# Side-chain swaps in a minibinder against a molybdopterin synthase sulfur carrier subunit

The target is the molybdopterin synthase sulfur carrier subunit of Actinopolyspora.

Target sequence: MEPERNVPTSRPEHAGGAATDSPERAPSGGVRVLVRYFAGARAAAGTAEENVEVTPAEADSGVTVSDVLRQVLAAHDARLGRVVAACSFLVDGVAVRDESTPVSDGSEVDVLPPFAGG

Starting binder sequence: NSFASAEEANEEYRELIKLLIRVMEKLMEALRKMMKQGTSPEEIMNVIKMWLKVIFDIRKQLAAI

This is the structural model for those sequences.
């Protein structure tokens, strides 16, 4: 059986590895997104940031914020899901009106919970 | 909302400052684009309100660090 065929497109892969090369990822409709978490979202995610490989729900439809969130939540438990439900999102600094907002390869998605003071 | 170390708090502070600056720049671009496109004043106001909520949340989080 062949080893994993290059990179799982729907799996988080953040083993600290390393930026050892230009990846040989197959070109696909997918994108690589840096997701950053702030405040309570950072605590719930267990990390300040992670790179996420995201494929669109349908071929040629493009990747949206909804697709990014689906991938993130599949890699985390329900705690992050509850926090994310209350969050605002930004794509490359642009406030997201709805989750159908497109996301490009190399974009940053920021997860910003409402301020709830401690 | 607490941080495990001072270094983590400093890093989040820096990232929030960078994000705030970027958000303000993008808001200016969005306003310019909407005005050029003839977007209705009502829709422009709705967009501004949404962005101001984001900016307010960032500023409050910065103040809490």

Every structure and outcome here is computed by structure prediction, and none is measured in an assay.

## E8K and V23I

In the binder's first helix, E8 forms a salt bridge with target R42, and V23 rests against target L90 and G93. With these two swaps, predicted binding suffers badly.

K8 finds no stable partner, and I23 keeps only L90. Target R42 also loses binder F3 and trades its salt bridge with E12 for one with E15. Charge reversal beside an arginine is a plausible cause, although neither swap is tested alone. The starting design remains the incumbent.

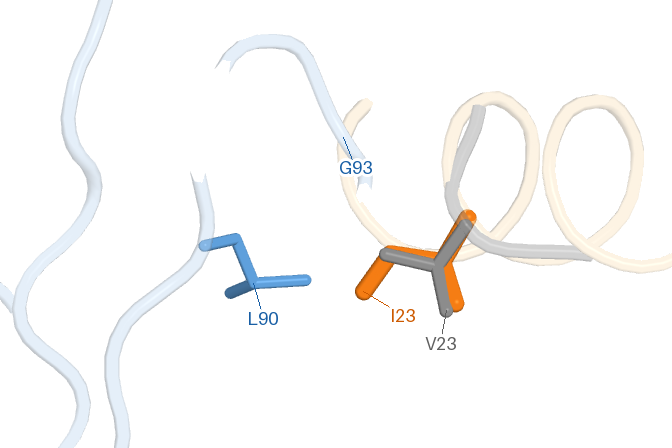
V23I beside target L90 and G93, with the old side chain gray, the new one orange and target residues blue, as in all close-ups. Throughout, dashed lines are the polar contacts of just the one model drawn; the discussion ignores those that don't recur across predictions.

## R22Y

Binder R22, in the first helix, lies against target D92 and G93 and forms salt bridges with D92 and E108. The variant's modelled grip is far looser than before.

No reliable pose emerges. Tyrosine has no positive charge to offer the two carboxylates, which suggests that this acidic patch needs a basic partner.

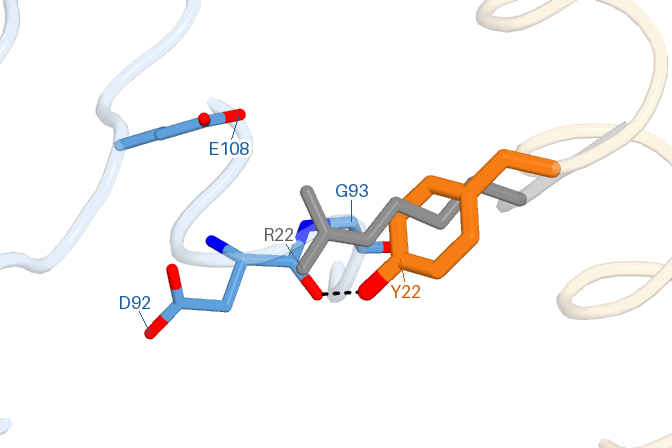
R22Y with target D92, G93 and E108.

## E12R and E15D

Binder E12 hydrogen-bonds to the backbone of target A39 and pairs with R42. One turn along, E15 pairs with target R36 and touches F38. The variant is predicted to bind much worse.

Its placement is uncertain. An arginine at 12 would face the positive R42, and aspartate shortens the reach toward R36; either could contribute.

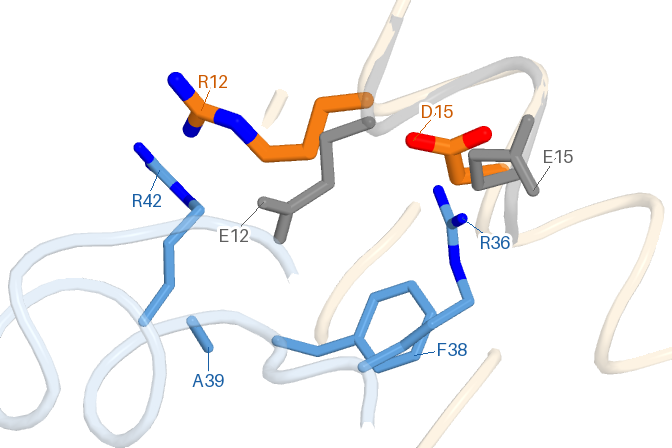
E12R and E15D, superimposed on the incumbent, with target R36, F38, A39 and R42.

## K53Y

K53, in the binder's second helix, only grazes target S88 and P114. Computed binding suffers severely with this swap.

The variant has no dependable pose. Lysine's faint contacts do not explain so large a loss, though a rigid ring may fit poorly where a flexible chain can bend away.

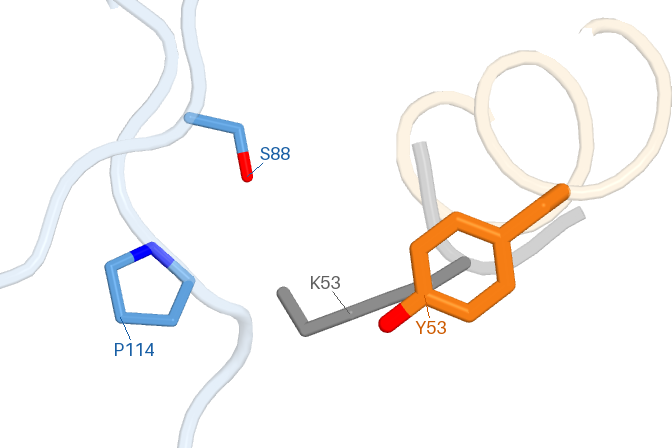
K53Y near target S88 and P114.

## K26Y

Binder K26, in the first helix, lies along the target loop at G93 and V94. The variant's expected grip is much looser than before.

The prediction cannot place the binder with confidence. This loop may suit a slender, charged side chain better than a broad aromatic one.

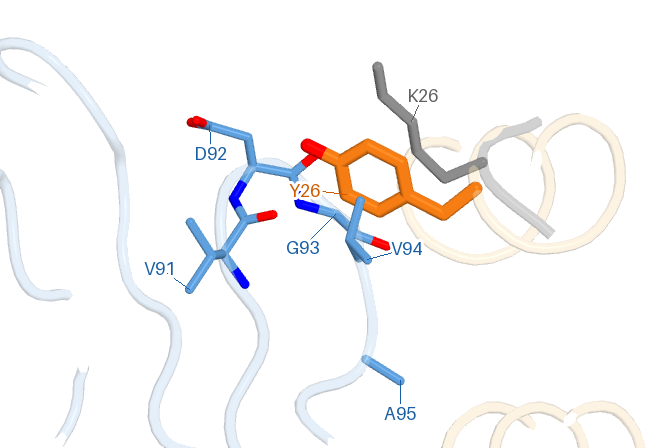
K26Y, superimposed on the incumbent, with the target stretch from V91 to A95.

## M50L

M50, in the binder's second helix, sits against target A95 and R97. The variant is predicted to bind better and becomes the incumbent.

L50 touches the same two residues, so the contacts alone do not explain the gain. Leucine may cover this loop with less flexibility to give up than methionine.

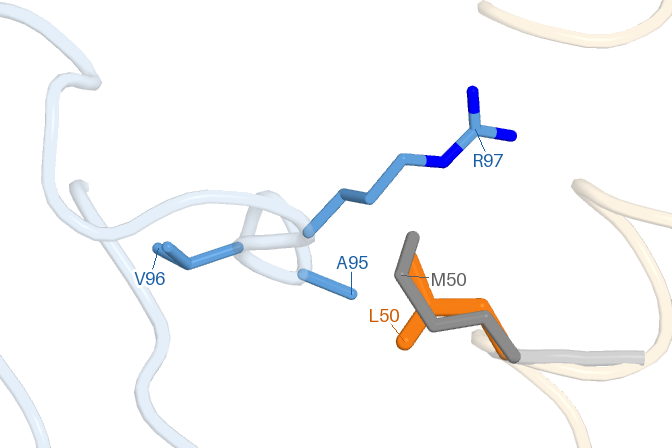
M50L against target A95, V96 and R97.

## W51H

The neighbouring binder residue, W51, leans on target V94 and A95. Here predicted binding improves, and H51 joins L50 in the incumbent.

Histidine stays against A95 and adds a hydrogen bond to its backbone, while the V94 contact lapses, as does that between binder V23 and target G93. Satisfying an exposed backbone group seems to be worth more here than tryptophan's bulk.

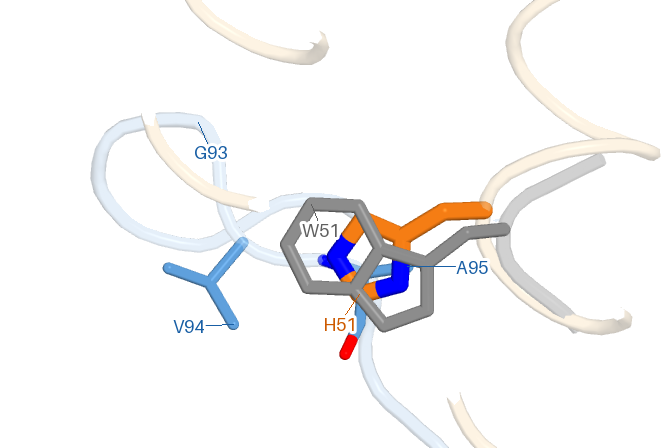
W51H beside target G93, V94 and A95.

## E12D

Binder E12 still engages the backbone of target A39 and the charge of R42. The variant's computed grip is looser than before.

D12 keeps both interactions; elsewhere, binder E15 gains target F38 and V23 loses target L90. These changes offer no clear explanation, but an acid one carbon shorter may hold the same partners only by shifting the helix.

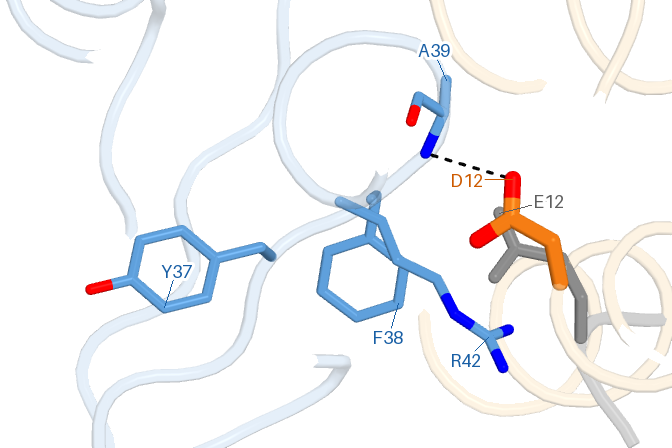
E12D with target Y37, F38, A39 and R42.

## E15W and K60Y

In the incumbent, E15 touches target R36 and forms a salt bridge with it, while K60, in the second helix, rests on target F115. The variant is predicted to bind about as well, and the incumbent stands.

W15 lies against R36 and F38, and Y60 keeps F115. Binder F3 picks up target R42 and V23 regains G93, but L19 and V23 leave L90. New packing may simply offset what is lost.

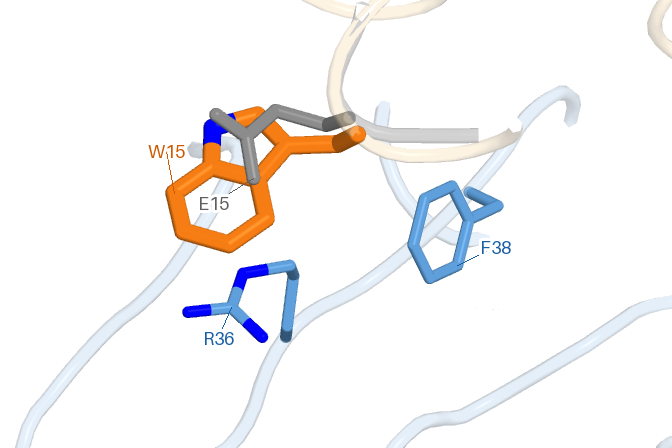
E15W against target R36 and F38.

## E15R and K26H

These swaps replace the binder's E15, paired with target R36, and K26, which lies on target G93 and V94. Modelled binding suffers heavily.

The binder adopts a different pose. R15 hydrogen-bonds to the backbone of target V96 and presses against the like-charged R97. H26 touches target A39, L112 and P113, bonding to the P113 backbone. Repulsion from R36 or the loss of lysine could have unseated the original arrangement.

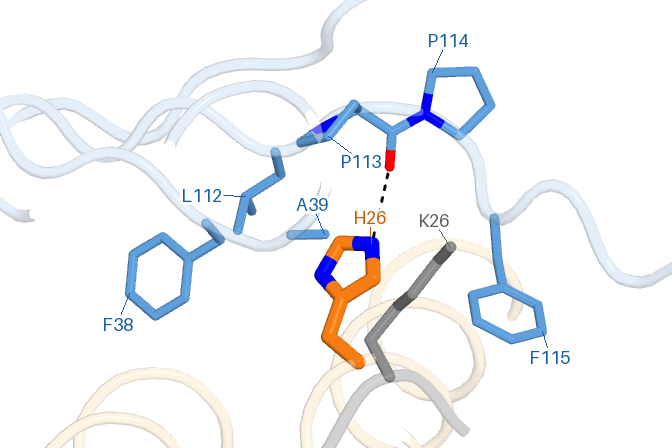
K26H, with the two binders superimposed, among target F38, A39 and L112 to F115.

## E15N

This swap puts a neutral amide in place of binder E15, the salt-bridge partner of target R36. The variant's predicted grip is no tighter or looser than before, so E15 stays.

N15 touches target F38 instead, and binder L19 and V23 lose target L90. As the tryptophan variant also suggests, the R36 salt bridge appears dispensable.

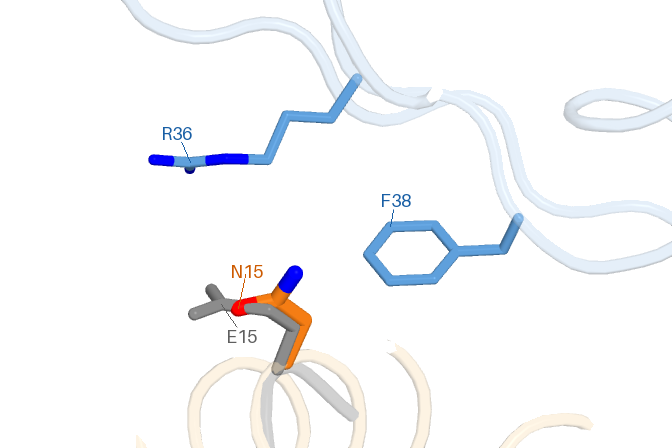
E15N near target R36 and F38.

## K26I and D57F

Binder K26 contacts target G93 and V94. D57, in the second helix, touches target P114 and hydrogen-bonds to the F115 backbone. The variant is expected to bind far worse.

I26 keeps lysine's partners, and F57 lies on target L112, P113 and F115 without the hydrogen bond. Binder I58 loses L112, and R22 loses G93. The ring may crowd its neighbour, but losing lysine at 26 could matter as much.

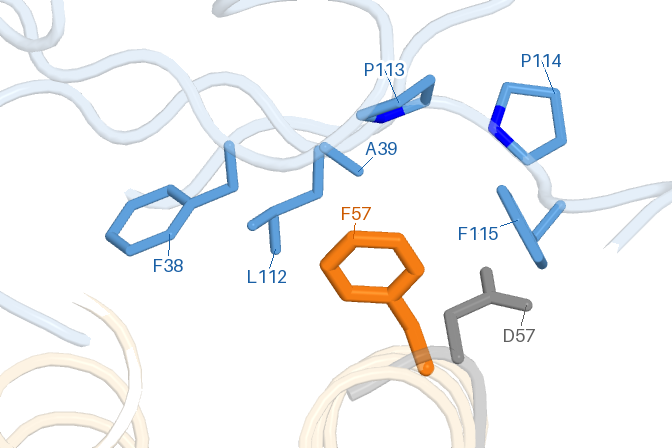
D57F among target F38, A39 and L112 to F115.

## N1S and D57I

N1, at the binder's loose end, has no lasting contact with the target, while D57 meets target P114 and the F115 backbone. With this pair, predicted binding improves, and both swaps enter the incumbent.

S1 also stays clear of the target. I57 keeps P114 without the hydrogen bond, binder L19 gains target L112, and E12 now packs against R42. A compact nonpolar side chain plausibly suits the proline-rich loop, although the two swaps are not separated.

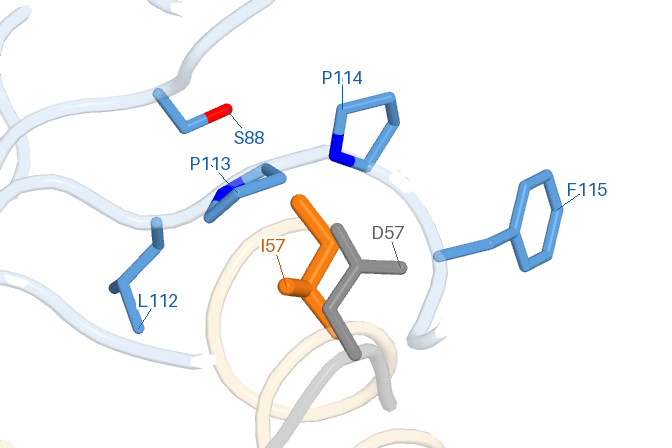
D57I with target S88 and L112 to F115.

## E12I and L50Y

Binder E12 bonds to the backbone of target A39 and touches R42, while L50 now spans target A95, V96 and R97. The variant's modelled grip is far looser than before.

I12 cannot make the hydrogen bond and only brushes R42. Y50 retains just R97, although binder H51 gains target V94. Both sites lose contacts, so either swap may be responsible.

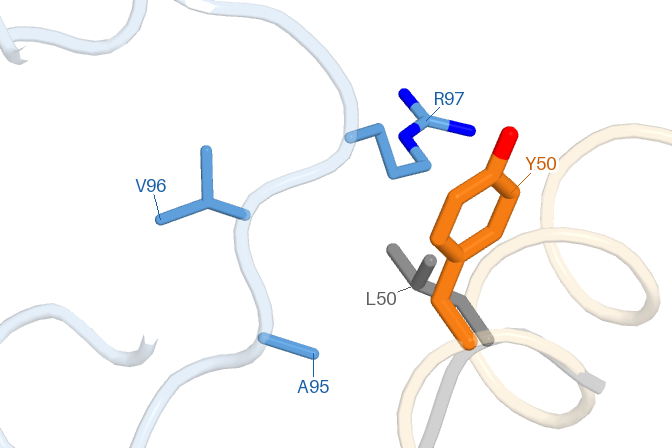
L50Y beside target A95, V96 and R97.

## L16A and L19A

In the binder's first helix, L16 touches target F38, and L19 reaches target F38, L90, D110 and L112. The variant is predicted to bind much worse.

No trustworthy pose remains. Alanines are probably too small to cover this largely hydrophobic face of the target's strands, though each leucine's share is unknown.

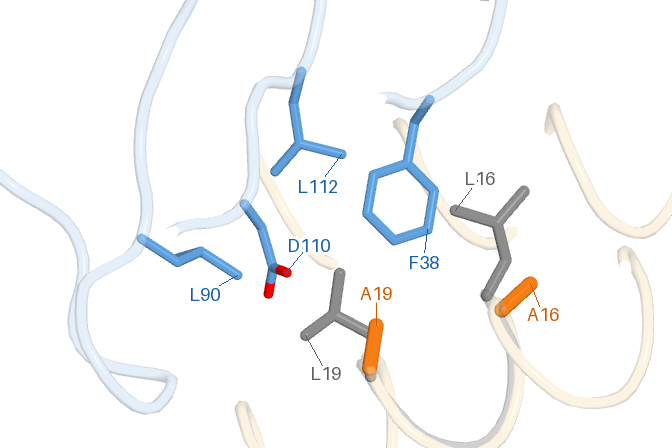
L16A and L19A over target F38, L90, D110 and L112.

## F56M

F56, in the binder's second helix, makes no persistent contact with the target. Computed binding is essentially unaffected, and the incumbent keeps F56.

M56 makes none either, consistent with a position outside the interface.

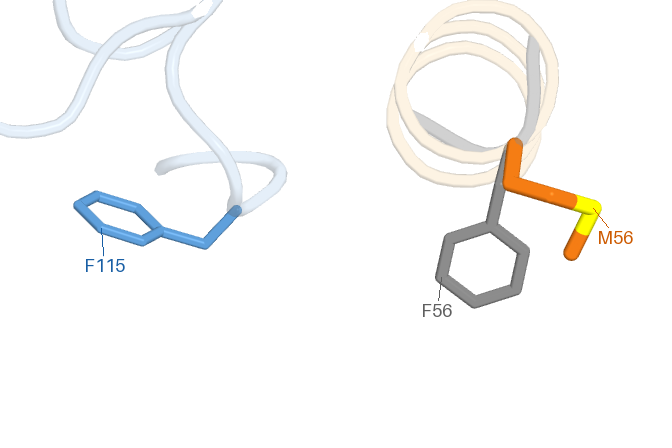
F56M shown with target F115.

## The resulting design

The best design carries N1S, M50L, W51H and D57I. Its modelled interface is confident, and it is predicted to bind far better than the starting design.

Final binder sequence: SSFASAEEANEEYRELIKLLIRVMEKLMEALRKMMKQGTSPEEIMNVIKLHLKVIFIIRKQLAAI

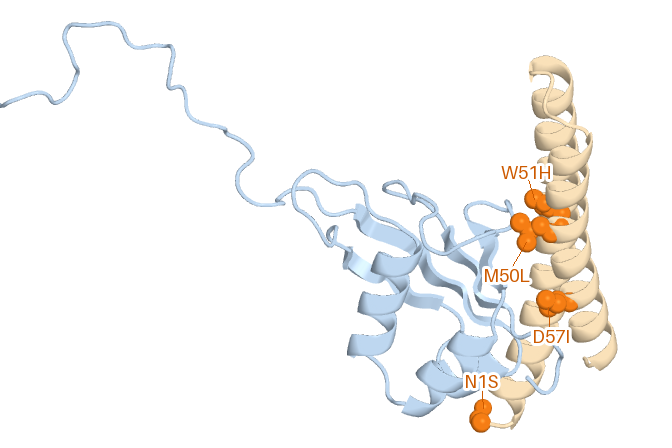
The whole final complex, with the target pale blue, the binder pale orange and the side chains that differ from the start as orange spheres.

## What the target wants from a binder

The predictions favor a hydrophobic centre, with binder L16, L19, V23, V54 and I58 covering target F38, L90 and L112. Around it, they favor glutamate at 12 for target A39 and R42, arginine at 22 for the acidic D92 and E108, and lysine at 26 along G93 and V94.

On the second helix, they favor moderately sized side chains against the target's loops: leucine at 50 on A95 to R97, histidine at 51 bonding to the A95 backbone, and probably isoleucine at 57 on P114. Binder E43 pairs with target R97 and Q61 bonds to the P113 backbone, but neither is tested. Positions 15, 56 and 60 appear to tolerate some change.

The predictions disfavor tyrosine at 22, 26 or 53, a shorter acid at 12, and trimming both central leucines to alanine. On the weaker evidence of paired swaps, they also argue against large rings at 50 or 57, and against positive charges at 8, 12 or 15, which face the target's R36 and R42.